# Substitutions in an antibody Fv against a CARDB domain-containing protein

The target was a CARDB domain-containing protein from Pseudomonadota, possibly a single domain of it: MASGTLGQADLAATTNTAVYTVPAGKVASFNVNVLNRTTSNVTVRMAISATSSPTNSEFLEYEATVPANGVMERTGLVASAGKNLVIYASSTGVSVNVFGFEE

The starting Fv, with heavy (HC) and light (LC) chains each numbered sequentially, was: VH: EVQLQQFGAELVKPGASVKISCKASGYTFTNYFMDWVKQSHGKSLEWIGDITSRAGYAVYNQKFKGKATLTVDKSSSTAYMELRSLTSEDTAIYYCARPGNYGMDHWGQGTSVTVSS VL: DIVMTQSPSSLSVSAGEKVTMSCKSSQSLLYDFGDDNALAWYQQKPGQPPKLLISGASTRASGVPDRFTGSGSGTDFTLTISSVQAEDLAVYYCQNNDGGQKTFGAGTKLELK

In silico complex, binder last:
Amino acid sequence: MASGTLGQADLAATTNTAVYTVPAGKVASFNVNVLNRTTSNVTVRMAISATSSPTNSEFLEYEATVPANGVMERTGLVASAGKNLVIYASSTGVSVNVFGFEE
Amino acid sequence: EVQLQQFGAELVKPGASVKISCKASGYTFTNYFMDWVKQSHGKSLEWIGDITSRAGYAVYNQKFKGKATLTVDKSSSTAYMELRSLTSEDTAIYYCARPGNYGMDHWGQGTSVTVSS
Amino acid sequence: DIVMTQSPSSLSVSAGEKVTMSCKSSQSLLYDFGDDNALAWYQQKPGQPPKLLISGASTRASGVPDRFTGSGSGTDFTLTISSVQAEDLAVYYCQNNDGGQKTFGAGTKLELK
């Protein structure tokens, strides 16, 4: 059973990134922290999806603004085996950290 | 600088298996899925499946369940596809591709698999 | 599965001409937000792997010339080449990227006279 940091990424611009995948046979409970390290606003998409191409119902955030030097945090997320935390940022300079546990 | 390296050609007999590789460089391998695509000569492209590079969790096109097995080796940043029980219908070029924002933004050069009796 | 239908199957044109090709999906590929569609266009030149031209129905991939324009929404999509050049000889494929299954059209082959 893993606990603590489950995923980390420095995002590429305009690309869906699978920052965390729930392993086979597990359920994960986790929080996501998104940091904009830049001096400009960025927009972010966040989804829990089985694929790299999230559908409408899978998004948690779609084009949400993270202010310059700001943070967006989503807590209390639960996902089953084979689901991915898929995150997209409009520019580089965005850090994503996923914390939690798998059981 | 993103590169997906595949090697050229495999000639195999019916009933055999083949395992082809796709070595990724120029990006953080574990942050992306890897997709596999089949192209038979003179035919369109068929999606085989994808695999998460982080956890090795694969999702398959139903047509290829039982035919293809996708795996990854995180330490070498390499994705693999094994094709089993080969027949002439499996003769094709097989590409690995990295999906981005609603499209596969980088492709390997393809591995040509020829199944001959 | 979502069926992708491309037409025409082939085109033969002279350099400098405008070319339009169609891609239709059996289900809507439109997302409610941002007017994005889960539709990509690829160019495949002879002997080469496919190359992404357009994602989201209308967004050019990096390095793709301005003469390539993707348009349409929902179920009907169009790729336009405003002034065909010799290096545009290729097969053009559309692909849905919606949901867990990805499907390609049969392609439109562009030939130059």

All structures and binding outcomes described here were computed, and none was measured.

1. The first candidate changed LC glycine 100 to glutamate, and predicted affinity increased. Glycine had only grazed target Thr51, whereas glutamate packed against it, so the gain plausibly came from added contact surface. This candidate became the template.

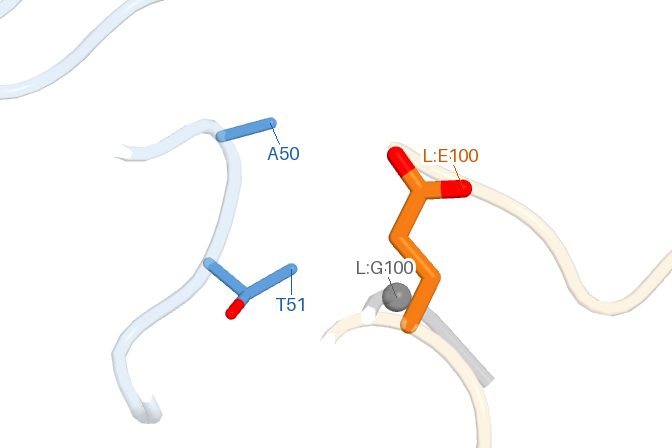
LC glycine 100 to glutamate beside target Ala50 and Thr51, with the old side chain gray, the new one orange and target residues blue. The close-ups each come from a single predicted structure, whose polar contacts are dashed; the text follows the consensus of the predictions, so the two can differ.

2. HC tyrosine 32 to arginine, threonine 52 to leucine and tyrosine 57 to glycine were together computed to be highly unfavorable. The original residues had rested on target Thr15, Thr21, and Ala81 and Gly82, respectively. The candidate could not be placed reliably, leaving the cause unresolved, and the template stood.

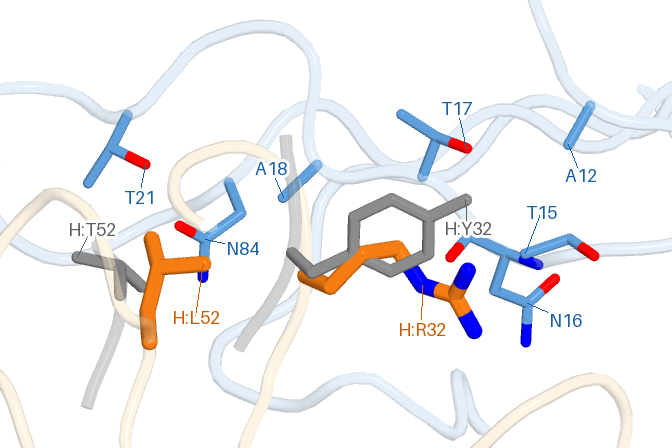
HC tyrosine 32 to arginine and threonine 52 to leucine, near target Thr15, Ala18 and Thr21.

3. With HC glycine 100 to serine, LC asparagine 97 to leucine and LC aspartate 98 to tyrosine, predicted affinity was higher. HC Ser100 hydrogen-bonded to the backbone of target Thr14. LC Leu97 kept a backbone bond to target Ser53. LC Tyr98 turned a marginal contact into packing on target Thr55 and Asn56, with hydrogen bonds to the latter. A large ring with a polar tip may suit this polar surface, though no substitution was isolated. All three were carried forward.

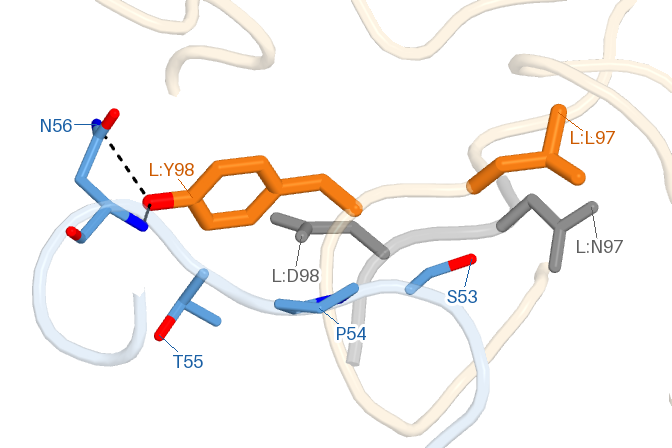
LC aspartate 98 to tyrosine and asparagine 97 to leucine, along target Ser53 to Asn56.

4. A candidate combining HC asparagine 31 to glycine, serine 100 to isoleucine and tyrosine 102 to valine was less likely to bind, by the model. These positions lost their hydrogen bonds to target Asp10, Thr14 and Tyr62, respectively, although HC Ile100 packed on target Thr15. Removing polar side chains may have cost more than that packing returned. The template was retained.

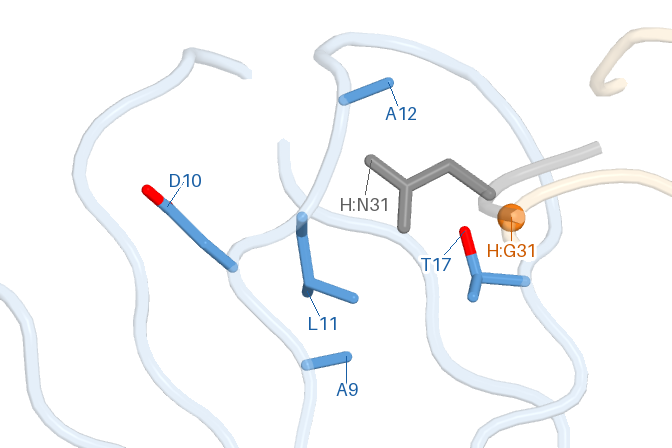
HC asparagine 31 to glycine, near target Asp10 and Thr17.

5. HC tyrosine 57 to lysine was predicted to be helpful and entered the template. Both side chains packed on target Thr21 and Gly82, so the contacts did not explain the gain, but a ring was evidently unnecessary here.

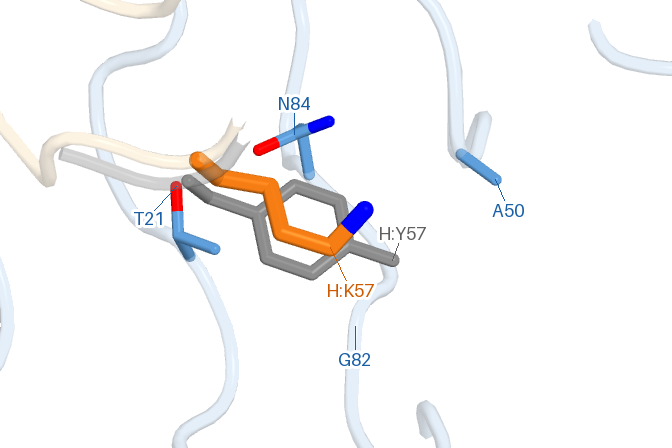
HC tyrosine 57 to lysine, beside target Thr21 and Gly82.

6. Changing HC arginine 54 to glutamine, LC leucine 30 to tyrosine and LC leucine 97 to serine made predicted affinity much lower. HC Arg54 had hydrogen-bonded to the backbone of target Gln8 and Ala18 and packed on Val19. The shorter glutamine bonded to the backbone of target Thr21 instead. LC Tyr30 remained peripheral, and LC Ser97 made a backbone bond to target Ser53. The loss of arginine's reach was a plausible cause, and the candidate was discarded.

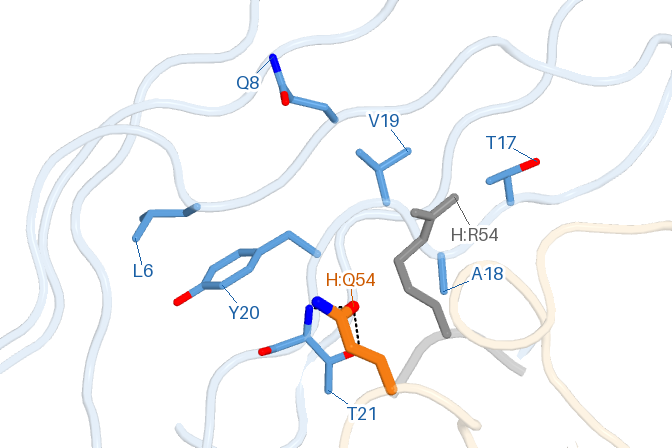
HC arginine 54 to glutamine, near target Gln8, Ala18, Val19 and Thr21.

7. HC threonine 30 to aspartate, arginine 54 to asparagine and asparagine 101 to aspartate were jointly predicted to be very harmful. HC Asp101 formed a salt bridge with target Arg45 but lost its contacts with Thr14. HC Asn54 no longer reached target Gln8 or Val19, and HC Asp30 made no stable contact. The new ion pair apparently could not offset the losses, and the template stayed.

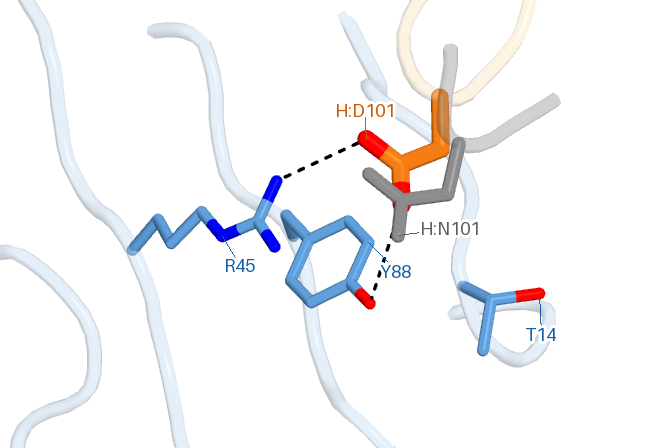
HC asparagine 101 to aspartate, among target Thr14, Arg45 and Tyr88.

8. After HC asparagine 31 to arginine, LC phenylalanine 33 to methionine and LC glycine 99 to aspartate, predicted affinity decreased sharply. In the template, HC Asn31 bonded to target Asp10 and Thr17, LC Phe33 packed on target Asn56, Phe59 and Tyr62, and LC Gly99 shared a backbone hydrogen bond with target Ser53. No dependable complex emerged to show which change mattered, and none was kept.

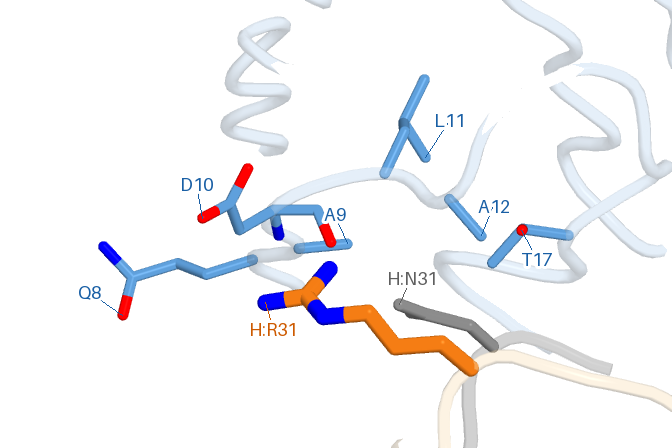
HC asparagine 31 to arginine, overlaid on the template's pose near target Asp10 and Thr17.

9. HC threonine 52 to phenylalanine, LC tyrosine 98 to phenylalanine and LC lysine 102 to methionine gave a candidate far less likely to bind, by the model. Its position on the target was uncertain. The substitutions added bulk where threonine had met target Ala18 and removed polar groups from residues bonded to target Asn56 and Ser52. Either crowding or lost bonds could have been responsible. The template was unchanged.

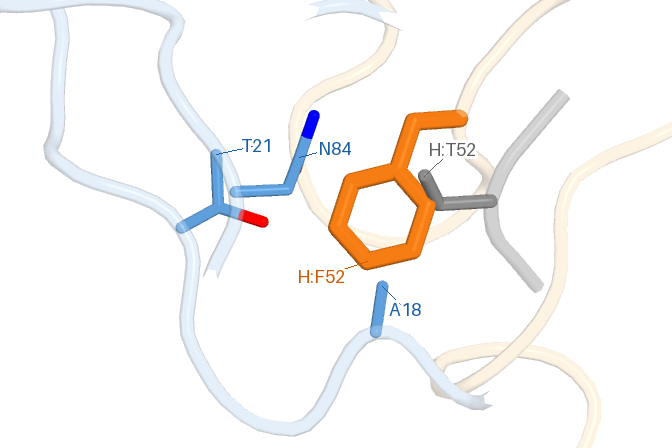
HC threonine 52 to phenylalanine, near target Ala18, Thr21 and Asn84.

10. The combination of HC aspartate 50 to arginine, HC arginine 54 to tyrosine and LC glycine 99 to serine was computed to be strongly unfavorable. It reversed the charge of a residue bonded to target Ser52, and replaced two that bonded to the target backbone at Gln8, Ala18 and Ser53. The model settled on no clear binding mode, and the template was kept.

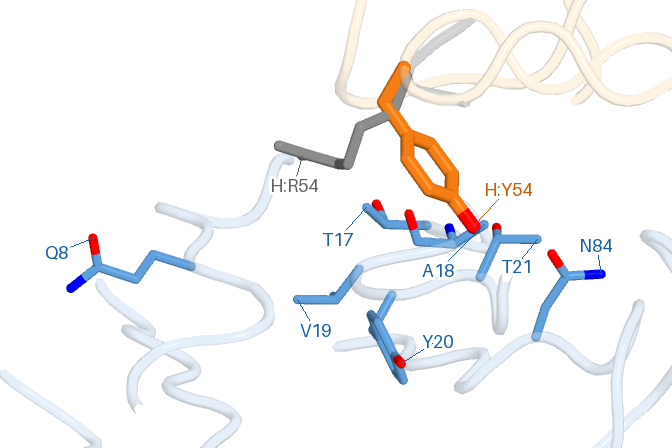
HC arginine 54 to tyrosine, overlaid on the template's pose near target Gln8, Ala18 and Val19.

11. With HC asparagine 31 to histidine, HC arginine 54 to asparagine and LC tyrosine 98 to phenylalanine, predicted affinity fell steeply. HC His31 found new contacts with target Gln8, Ala9 and Ala18, but HC Asn54 merely packed on target Thr21. Lacking a hydroxyl, LC Phe98 made no hydrogen bonds to target Asn56 and hardly met it. Both sets of lost bonds may have contributed, and the candidate was set aside.

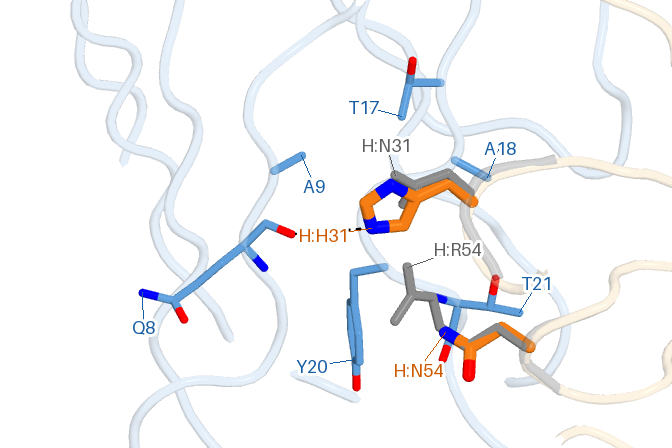
HC asparagine 31 to histidine and arginine 54 to asparagine near target Gln8, Ala18 and Thr21, with the template overlaid on the candidate's pose.

12. LC glycine 99 to serine, made alone, was predicted to be severely harmful and was not adopted. No credible complex was obtained. The backbone bond to target Ser53 probably required a close approach or a loop conformation that a side chain would prevent. This could also account for candidates 8 and 10, leaving their other substitutions unjudged.

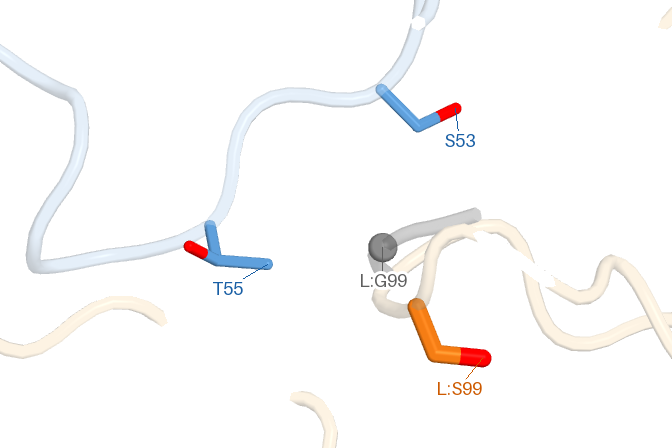
LC glycine 99 to serine, beside target Ser53 and Thr55.

13. LC leucine 30 to asparagine, aspartate 36 to glutamate and alanine 38 to leucine together increased predicted affinity. LC Asn30 gained a backbone hydrogen bond to target Asn56, and LC Leu38 brushed target Ser53. LC Glu36 preserved the salt bridge to target Arg45 and the hydrogen bond to Tyr62, but no longer lay close to the like charge of target Glu63. Reduced repulsion and the added bond may both have helped. This candidate became the template.

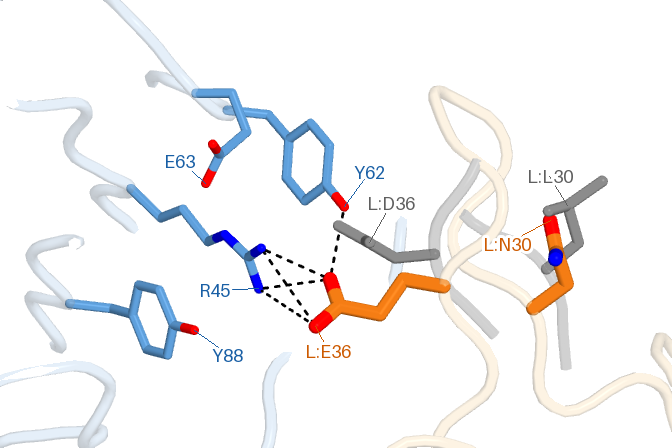
LC aspartate 36 to glutamate and leucine 30 to asparagine, with target Arg45, Tyr62 and Glu63.

14. A candidate carrying HC asparagine 101 to arginine, LC phenylalanine 33 to aspartate and LC glycine 99 to glutamate had far lower predicted affinity. It could not be positioned with confidence. The first two substitutions put charges where neutral residues had packed on target Thr14 and Tyr62, but losing the glycine might have sufficed. The template stood.

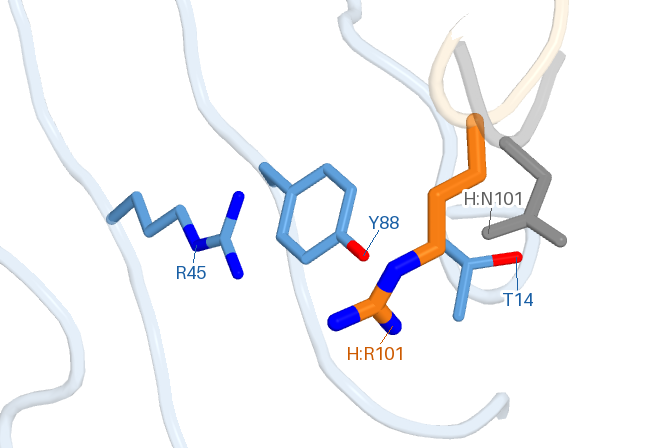
HC asparagine 101 to arginine, overlaid on the template's pose near target Thr14, Arg45 and Tyr88.

15. HC lysine 57 to asparagine, LC tyrosine 31 to phenylalanine and LC leucine 38 to phenylalanine were computed to be markedly unfavorable as a set. HC Asn57 added bonds to the backbone of target Val22 and Ala24, and LC Phe38 packed on target Thr55. LC Phe31, however, lost the bond and packing to target Pro54, while HC Asn31 lost its bonds to target Asp10 and Thr17. The missing hydroxyl may have let the binder shift. None was carried forward.

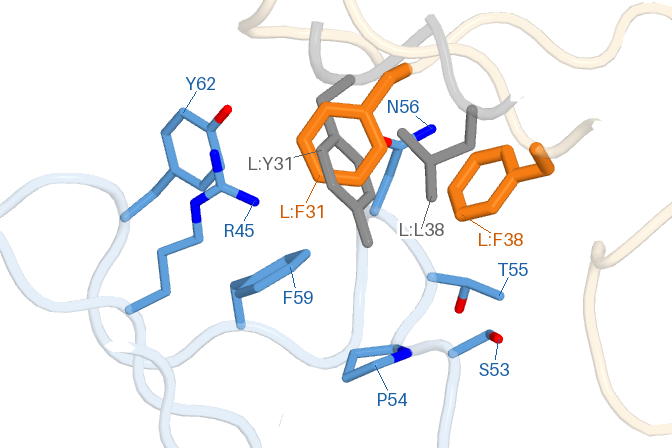
LC tyrosine 31 to phenylalanine and leucine 38 to phenylalanine, near target Pro54, Thr55, Phe59 and Tyr62.

16. HC tyrosine 102 to valine left predicted affinity about the same. Tyrosine had packed on target Asn16 and Tyr88 and hydrogen-bonded to Arg45, whereas valine made no lasting contact. Those contacts apparently contributed little, which cast suspicion on the other substitutions in candidate 4, although its template differed. Tyrosine was retained.

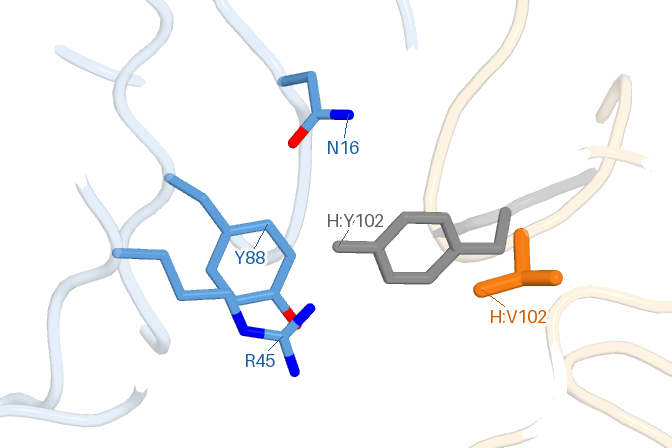
HC tyrosine 102 to valine, near target Asn16, Arg45 and Tyr88.

17. HC phenylalanine 33 to leucine decreased predicted affinity greatly. The ring had spanned target Ala18 and Ser52, but leucine reached only Ser52. The bond from HC Asp50 to target Ser52 and the packing of HC Thr52 on target Ala18 also disappeared, suggesting that the ring supported its neighbors. Phenylalanine stayed.

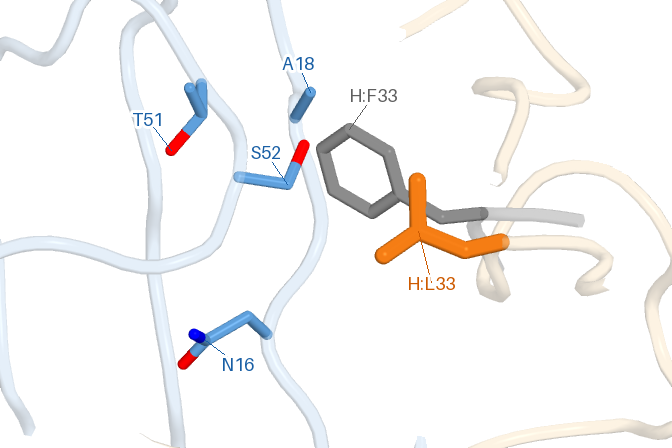
HC phenylalanine 33 to leucine, near target Ala18 and Ser52.

18. LC phenylalanine 33 to tyrosine was predicted to be harmless but offered no clear gain. Packing on target Tyr62 lapsed, while HC Asn101 gained a hydrogen bond to target Thr14. The lost contact was either minor or compensated, and the template was kept.

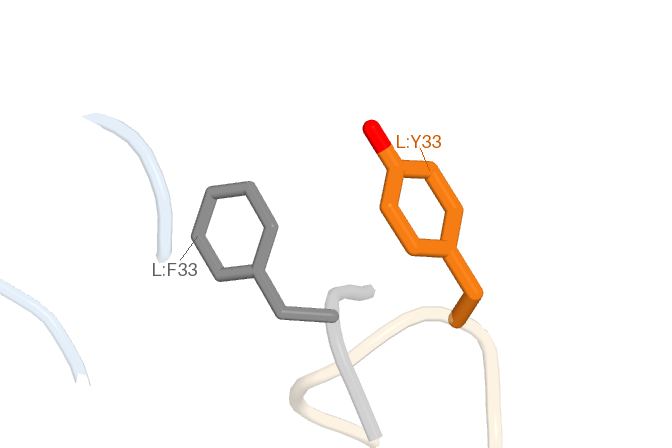
LC phenylalanine 33 to tyrosine, with the template overlaid on the candidate's pose and no target residue close enough to draw.

Candidate 13, which accumulated the substitutions of candidates 1, 3 and 5, was the best overall. It had a confidently modelled interface and far higher predicted affinity than the starting Fv.

Its sequence was: VH: EVQLQQFGAELVKPGASVKISCKASGYTFTNYFMDWVKQSHGKSLEWIGDITSRAGKAVYNQKFKGKATLTVDKSSSTAYMELRSLTSEDTAIYYCARPSNYGMDHWGQGTSVTVSS VL: DIVMTQSPSSLSVSAGEKVTMSCKSSQSLNYDFGDENLLAWYQQKPGQPPKLLISGASTRASGVPDRFTGSGSGTDFTLTISSVQAEDLAVYYCQNLYGEQKTFGAGTKLELK

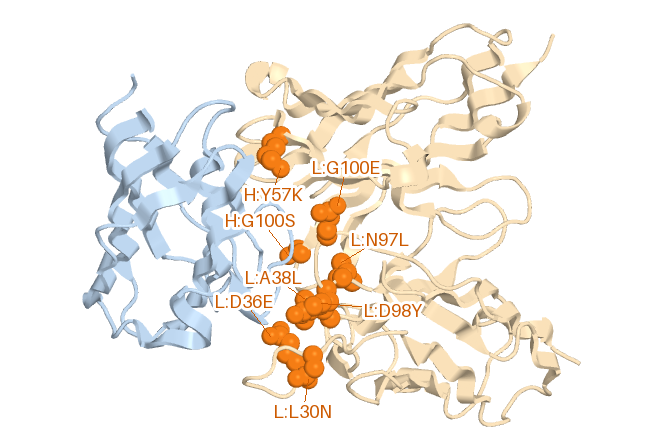
The final complex, with the target pale blue, the binder pale orange and the side chains that differ from the start as orange spheres.

The predictions favored a binder that hydrogen-bonded extensively to the target's backbone. Single substitutions gave the firmest guidance: glycine at LC 99 against target Ser53, a phenylalanine ring at HC 33 across target Ala18 and Ser52, glutamate over glycine at LC 100, and lysine over tyrosine at HC 57.

Combined substitutions suggested, less certainly, a long arginine at HC 54 to reach target Gln8 and Ala18, small polar residues at HC 31, 100 and 101, and tyrosines at LC 31 and 98 to bond to target Pro54 and Asn56. They also supported glutamate at LC 36, paired with target Arg45 and clear of Glu63. HC 102 tolerated valine, and LC 33 tolerated tyrosine. The changes to avoid, by the model, were adding a side chain at LC 99 and exchanging the HC 33 ring for leucine, and probably also replacing HC Arg54 or removing the hydroxyls of LC Tyr31 and Tyr98.